The target is a cyclophilin-like domain-containing protein from the Terrabacteria group.

Target sequence: MYITVGDQTLTATFADNPSAEEFRALLDQGPVTVTMEDYGGFEKVGPLGAPLTRSDERITTQPGDIILYQGDQITIYYDTNTWTFTRLARIDDPSGLRELLGDGTVQVTFSLA

Starting nanobody, numbered sequentially along the chain: EVQLLESGGGEVQPGGSLRLSCAASGFTLSEYQMSWYRQAPGKQREWVSVIDPDSFIDYAESVKGRFTISRDNAKNTLYLQMSSLRAEDTAVYYCTSVEYDPDRPLAIKRYWGQGTLVTVKP

Here is the predicted structure of the unmutated complex.
């Protein structure tokens, strides 16, 4: 999977669960661009535009985790948070992710190619 | 006023042990997600371990089986017992606490201590 922010493209690996399979199927229909905003200092959050099945587990997020929140919101974590979440994917190299995402609103494109 | 004060750092031989302490004031430690982070020279800060209000505990893969997080709620103190120390464990270790949104399970702010230095001799 690819994640594009501005002129930078990152690679990510899908998680092994039914929700990640649904997310892959969504991206198979075409790229998805999400307008994402800060919530606190831990993650970007935005509406996915389609509900996905939840596969919630107690997890500690890591920088680069792509999380489904409440079935209809997608998040990109750049810090740790321990909660009941569904992990969709993980960015392979999260170095500099916080700086890449920046402060405030950002457009993030998720794609298979 | 939230304050976190780490102590217990020092020099140790490879294979040795140390126990780090973090005295918390200005909040009830058991009501917060408490974590240890570390930063080695020239590296980014990395998460080490967490204990949350429900007593869920987790560890970074690099320290599993060697480090143990715990807390003493009566003393409002967080601990990190480090064993089988290696040269790559040399870092400044930070205690952190996380403030949650009262209406949602989303974290809003992380508080940091000043850090305590752990040096594992070559």
């Amino acid at each position: 999977m690819y994640i594009t922010v501005g002129d930078q493209t990152l690679t990510a690996t899908f998680a092994d669960n039914p929700s990640a399979e649904e997310f892959r199927a969504l991206l198979d229909q075409g790229p998805v661009t999400v307008t994402m905003e800060d919530y606190g200092g831990f993650e970007k959050v935005g509406p996915l535009g389609a509900p996905l099945t939840r596969s919630d587990e107690r997890i500690t997020t890591q920088p680069g985790d792509i999380i489904l929140y409440q079935g209809d919101q997608i998040t990109i974590y750049y810090d740790t948070n321990t909660w009941t979440f569904t992990r969709l994917a993980r960015i392979d190299d999260p170095s500099g992710l916080r700086e890449l995402l920046g402060d405030g609103t950002v457009q993030v494109t998720f794609s298979l190619a | 006023e939230v304050q976190l004060l780490e102590s217990g750092g020092g020099e140790v031989q490879p294979g040795g042990s140390l126990r780090l302490s973090c005295a918390a004031s200005g909040f009830t430690l058991s009501e917060y997600q408490m974590s240890w982070y570390r930063q080695a020279p020239g590296k980014q800060r990395e998460w080490v371990s967490v204990i949350d209000p429900d007593s869920f505990i987790d560890y970074a893969e690099s320290v599993k089986g060697r480090f143990t997080i715990s807390r003493d709620n009566a003393k409002n103190t967080l601990y990190l017992q480090m064993s089988s120390l290696r040269a790559e464990d040399t870092a400044v270790y930070y205690c952190t606490s996380v403030e949650y949104d009262p209406d949602r399970p989303l974290a809003i702010k992380r508080y940091w201590g000043q850090g305590t230095l752990v040096t594992v001799k070559p």

All structures and binding changes described here are computational predictions, not experimental observations.

F56R/V98I lowers predicted affinity relative to the starting design. Before the change, binder Phe56 in CDR2 rests against target Arg58 and Thr82, and Val98 in CDR3 against target Phe42. The mutant cannot be placed reliably, so its contacts are unknown. An arginine beside target Arg58 may be repelled, though the larger isoleucine could also contribute.

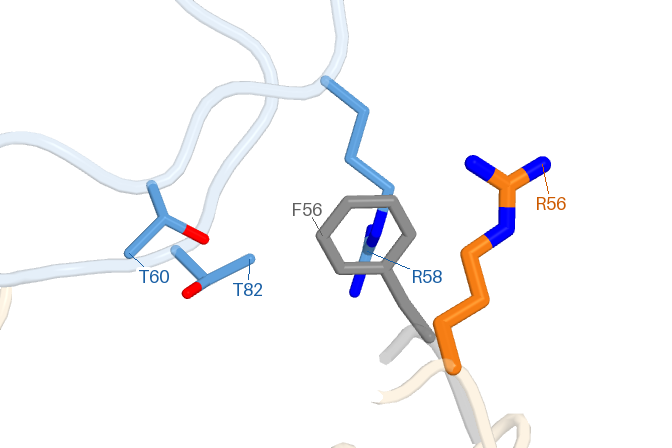
F56R near target Arg58, Thr60 and Thr82, with the old side chain gray, the new one orange and target residues blue. Throughout, dashed lines are the polar contacts of just the one model drawn; the text counts only contacts that most of the models share.

With Y100G/K109F, predicted affinity also falls. In CDR3, Tyr100 hydrogen-bonds to target Asn81 and the Thr82 backbone and lies against Trp83, while binder Lys109 only grazes target Phe42. No dependable pose emerges. Glycine removes a side chain and may loosen the loop, but its effect cannot be separated from the phenylalanine's.

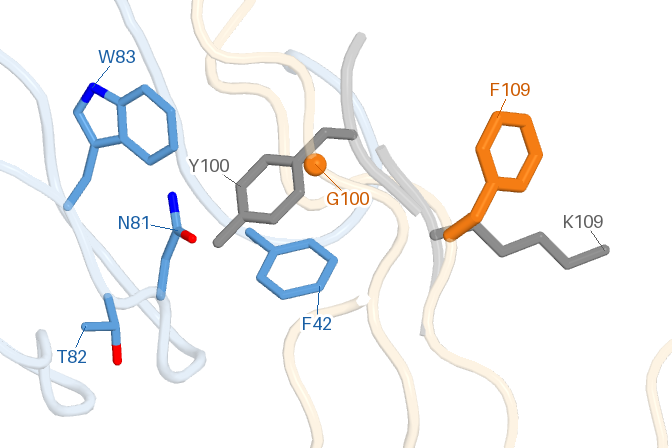
Y100G/K109F laid onto the starting pose, with target Phe42, Asn81, Thr82 and Trp83.

R110I alone makes the nanobody less likely to bind, by the model. Arg110 in CDR3 forms a salt bridge with target Asp79, hydrogen-bonds to the side chain and backbone of Thr80, and leans on Phe42. The mutant's placement is uncertain, but isoleucine cannot supply those polar interactions, which probably explains the loss.

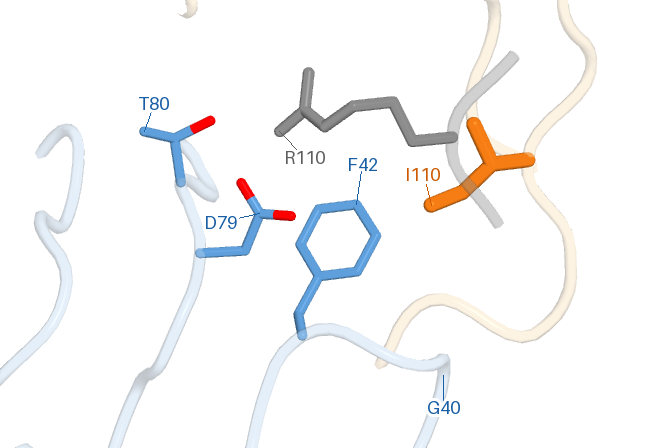
R110I with target Gly40, Phe42, Asp79 and Thr80.

For D54W/F56D, predicted affinity is lower, so the starting design remains the current lead. Both original CDR2 residues engage target Arg58, Asp54 through a salt bridge and Phe56 through packing. The model finds no convincing arrangement for the mutant, suggesting that the acid and the aromatic ring cannot simply trade places.

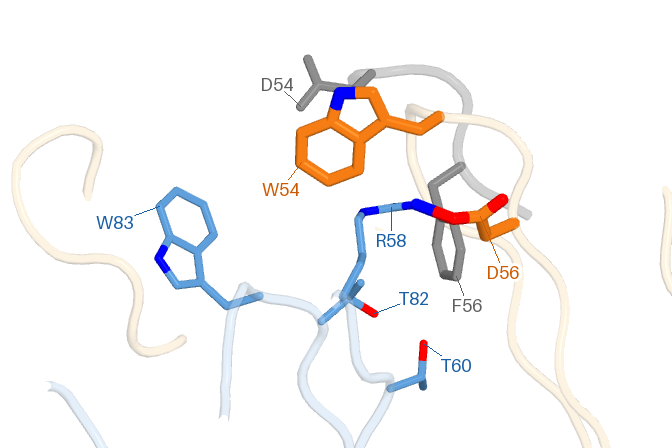
D54W/F56D with target Arg58, Thr60, Thr82 and Trp83.

R104W raises predicted affinity and becomes the current lead. Arginine at this CDR3 position packs only against target Tyr39, whereas tryptophan also reaches Tyr69 and Gln73. Nearby, binder Leu106 gains contact with target Phe85. The broad indole ring appears better suited to this tyrosine-rich surface than a flexible, charged chain.

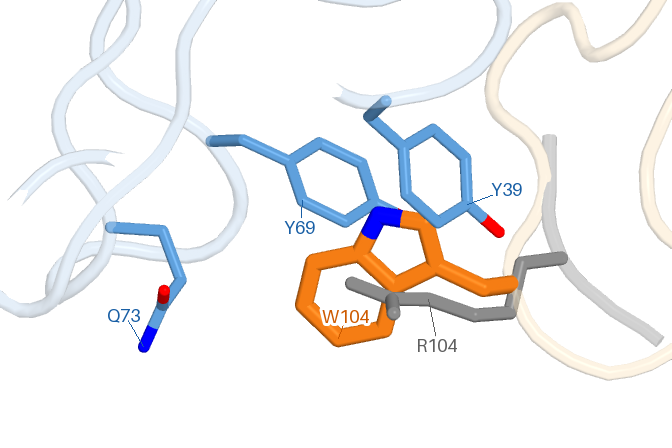
R104W with target Tyr39, Tyr69 and Gln73.

When Q33I is added, predicted affinity falls. Gln33 in CDR1 packs against target Asn81 and Thr82, hydrogen-bonding to the former and to the backbone of the latter. Isoleucine has no polar group and merely brushes Thr82. Binder Tyr100 also loses its hold on target Thr82 and Trp83, and binder Leu106 leaves target Phe85, so the glutamine may help seat CDR3 as well.

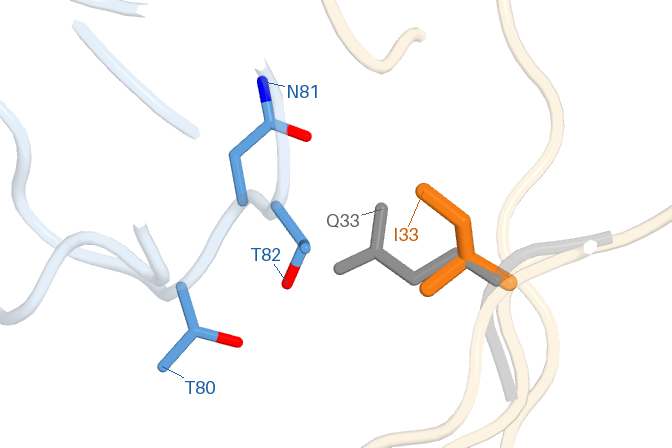
Q33I with target Thr80, Asn81 and Thr82.

D52T/Y100I has higher predicted affinity, and both substitutions are carried forward. In CDR2, Thr52 replaces a salt bridge to target Arg58 with a hydrogen bond and adds packing against Thr82. Binder Val50 now meets Thr82 too, although framework Trp47 loses target Gln62. In CDR3, Ile100 gives up the tyrosine's contacts with target Thr82 and Trp83 and scarcely reaches Asn81. Closer packing around Thr82 may outweigh these losses, but neither substitution is tested alone.

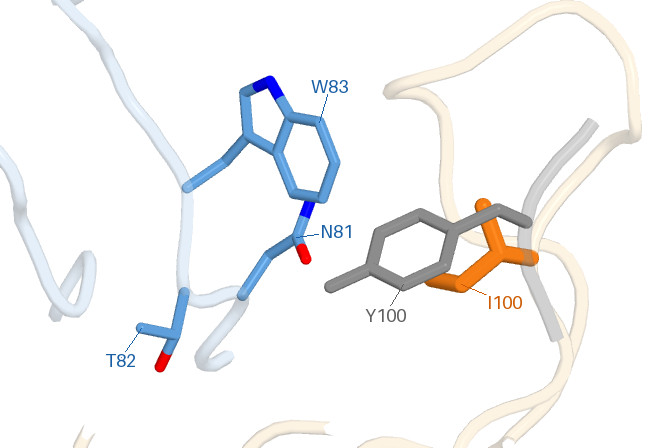
Y100I with target Asn81, Thr82 and Trp83.

D54F/R110M is far less likely to bind than the current lead, by the model. It removes two salt bridges at once, binder Asp54 to target Arg58 and binder Arg110 to target Asp79, along with the arginine's hydrogen bonds to target Thr80. The mutant has no trustworthy modelled position, but its nonpolar side chains presumably leave both target charges poorly matched.

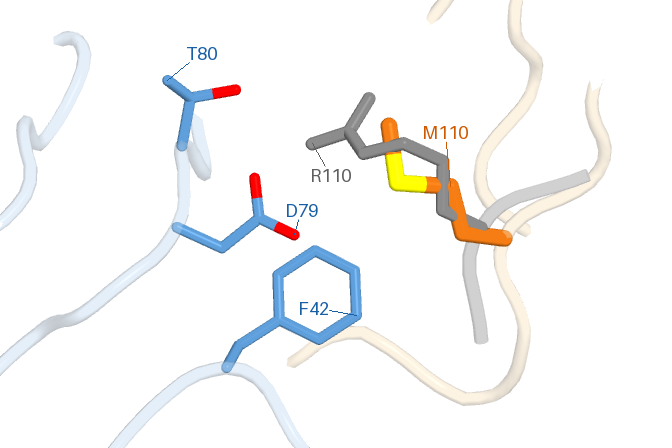
R110M laid onto the earlier design's pose, with target Phe42, Asp79 and Thr80.

With T52D/K109F, predicted affinity falls. Binder Asp52 recovers its salt bridge to target Arg58 but loses the packing against Thr82. Binder position 109 stays at the fringe of the interface, near target Phe42, as either lysine or phenylalanine. The result fits a preference for threonine at 52, though K109F may carry its own cost.

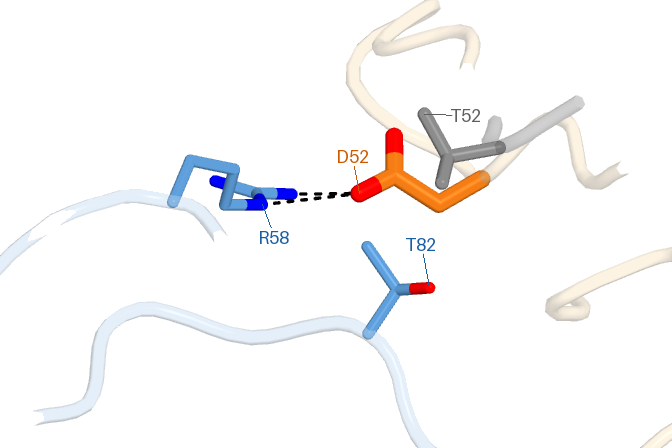
T52D with target Arg58 and Thr82.

The P105G/L106R mutant is more likely to bind, by the model, and takes over as the current lead. In CDR3, Leu106 touches target Tyr39; arginine keeps that contact, extends to Val45 and Tyr69, and forms a salt bridge with Glu43. Binder Gly105 sheds proline's packing against target Tyr69 and Trp83 but keeps its backbone hydrogen bond to Asn81. Elsewhere, binder Trp104 gains target Gln70, and binder Val50 loses target Thr82. Arginine plausibly suits an aromatic patch bordered by an acid, and glycine may give it room.

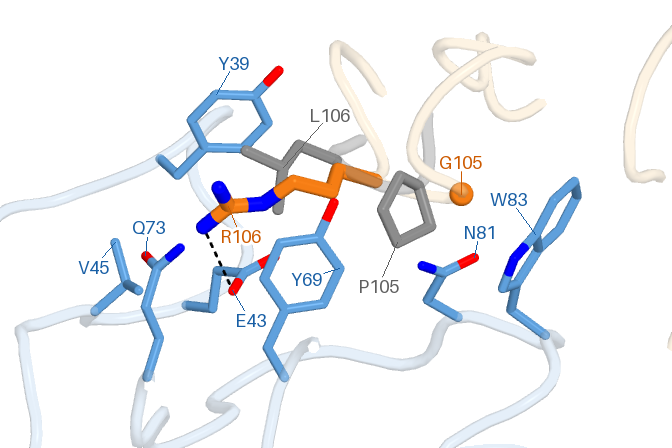
P105G/L106R with target Tyr39, Glu43, Val45, Tyr69, Gln73, Asn81 and Trp83.

G105V/I108P brings a steep fall in predicted affinity. Binder Val105 loses the backbone hydrogen bond to target Asn81 and finds no lasting contact. Binder Pro108 settles against target Tyr39, Gly40 and Phe42, where isoleucine only skimmed the last two. Binder Trp104 shifts from target Gln70 to Tyr39, while binder Arg106 and Val98 lose target Tyr39 and Phe42, respectively. Both substitutions restrict the backbone, and they may distort CDR3 at a cost the new packing cannot repay.

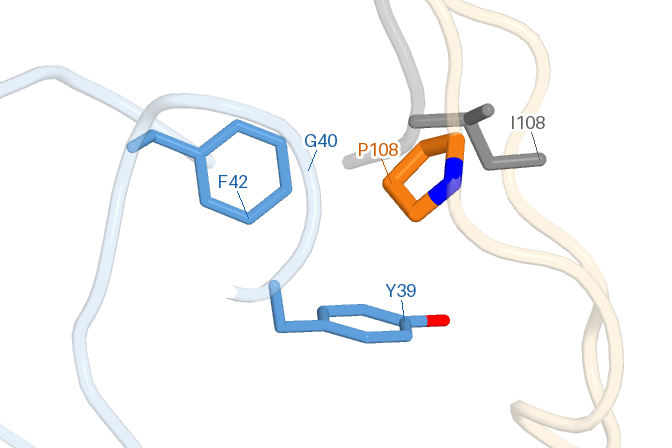
I108P with target Tyr39, Gly40 and Phe42.

For A107Y/R110S, predicted affinity is also much lower. Binder Ala107 fits against target Phe42 and Asn81, where a tyrosine may be too bulky. Serine at 110 is short and uncharged, and is unlikely to replace arginine's bonds to target Asp79 and Thr80. The complex is too uncertain to confirm either explanation.

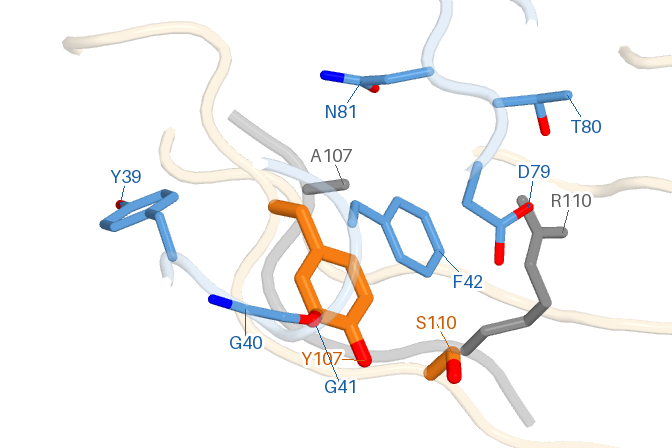
A107Y/R110S with target residues including Phe42, Asp79, Thr80 and Asn81.

D58F/P102E lowers predicted affinity. In CDR2, binder Asp58 hydrogen-bonds to target Thr60, while phenylalanine instead lies against target Arg58 and Thr82. It may crowd its neighbors, since binder Thr52 loses its hydrogen bond to target Arg58 and binder Phe56 loses target Thr82. Position 102 in CDR3 makes only glancing contact with target Trp83 either way.

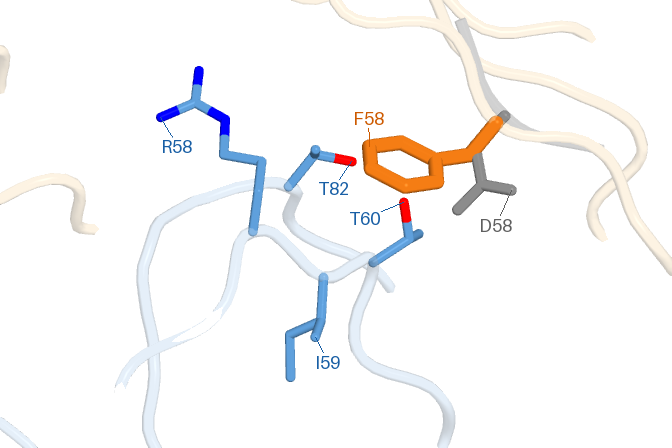
D58F with target Arg58, Ile59, Thr60 and Thr82.

The single mutant D58Y is likewise less likely to bind, by the model. Tyrosine rests on target Thr60 but does not keep aspartate's hydrogen bond to it. Together with the previous mutant, this suggests that binder position 58 is better served by a small hydrogen-bond acceptor than by a ring.

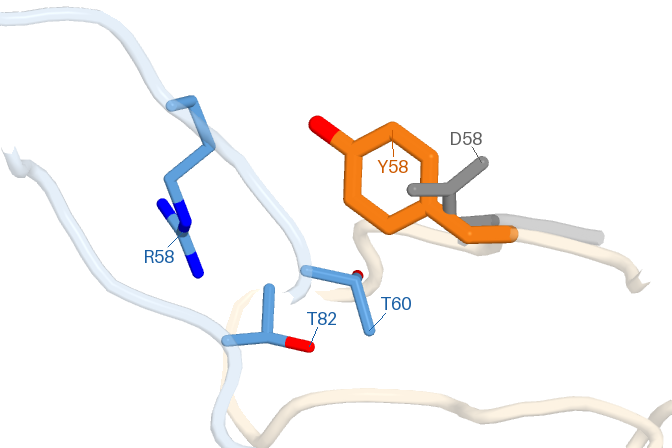
D58Y with target Arg58, Thr60 and Thr82.

With D101I/I108L, predicted affinity rises, and both substitutions join the current lead. In CDR3, Asp101 hardly reaches target Tyr39, whereas isoleucine packs against it. Binder Leu108 remains peripheral, adding a faint contact with target Tyr39 to those with Gly40 and Phe42. Replacing a poorly engaged charge with hydrophobic packing is the likelier source of the gain, though the two substitutions are not separated.

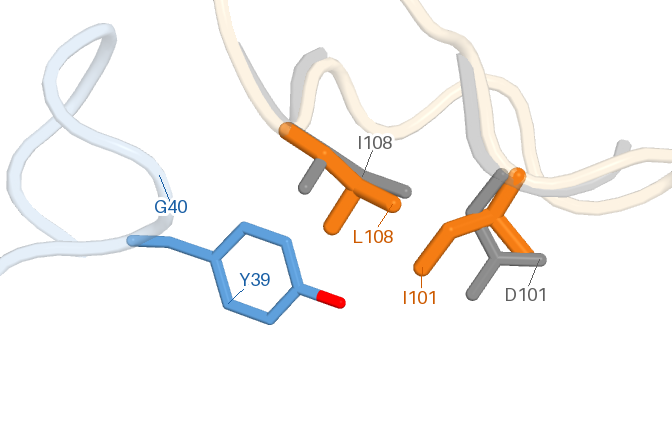
D101I/I108L with target Tyr39 and Gly40.

W104Y/G105P has lower predicted affinity and is not kept. Binder Tyr104 lies against target Tyr39 and Tyr69, but gives up tryptophan's backbone hydrogen bond to Tyr69 and its contact with Gln70. Binder Pro105 keeps the bond to target Asn81 and regains Tyr69 and Trp83, while binder Arg106 picks up target Val45. With so much packing added, the contacts do not clearly explain the loss; the missing hydrogen bond or a stiffer loop may be responsible.

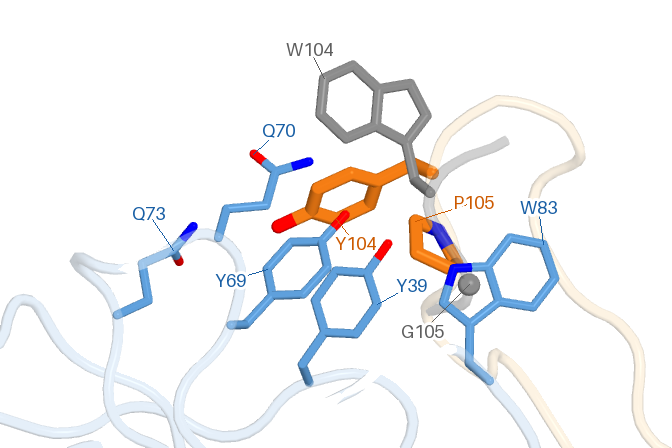
W104Y/G105P with target Tyr39, Tyr69, Gln70, Gln73 and Trp83.

The best design overall carries D52T/Y100I/D101I/R104W/P105G/L106R/I108L. Its predicted affinity is far higher than the starting design's, and its interface is modelled with confidence.

Final sequence: EVQLLESGGGEVQPGGSLRLSCAASGFTLSEYQMSWYRQAPGKQREWVSVITPDSFIDYAESVKGRFTISRDNAKNTLYLQMSSLRAEDTAVYYCTSVEIIPDWGRALKRYWGQGTLVTVKP

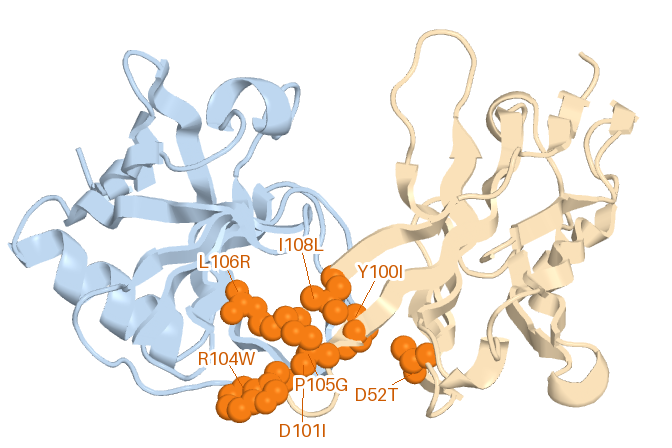
The final complex, with the target pale blue, the binder pale orange and side chains that differ from the start as orange spheres.

The predictions favor a binder that satisfies the polar stretch from target Asp79 to Thr82. Binder Arg110 and Gln33 have the clearest support, since replacing either alone lowers predicted affinity, and framework Tyr37 and the backbone at 105 add further hydrogen bonds. Around target Arg58 and Thr60, the preferred CDR2 has threonine at 52, acids at 54 and 58, and an aromatic ring at 56, with framework Trp47 packed alongside.

Toward target Tyr39, Tyr69 and Trp83, the model favors a CDR3 with tryptophan at 104 and, on the evidence of paired substitutions, isoleucines at 100 and 101, glycine at 105, and an arginine at 106 that reaches target Glu43. Compact binder Val98 and Ala107 cover target Phe42. The changes to avoid are removing the polar anchors at 33 and 110 and putting a ring at 58. Less certainly, the predictions also argue against a ring at 54, a charge at 56, bulk at 107, phenylalanine at 109, and a stiffened backbone at 105 or 108.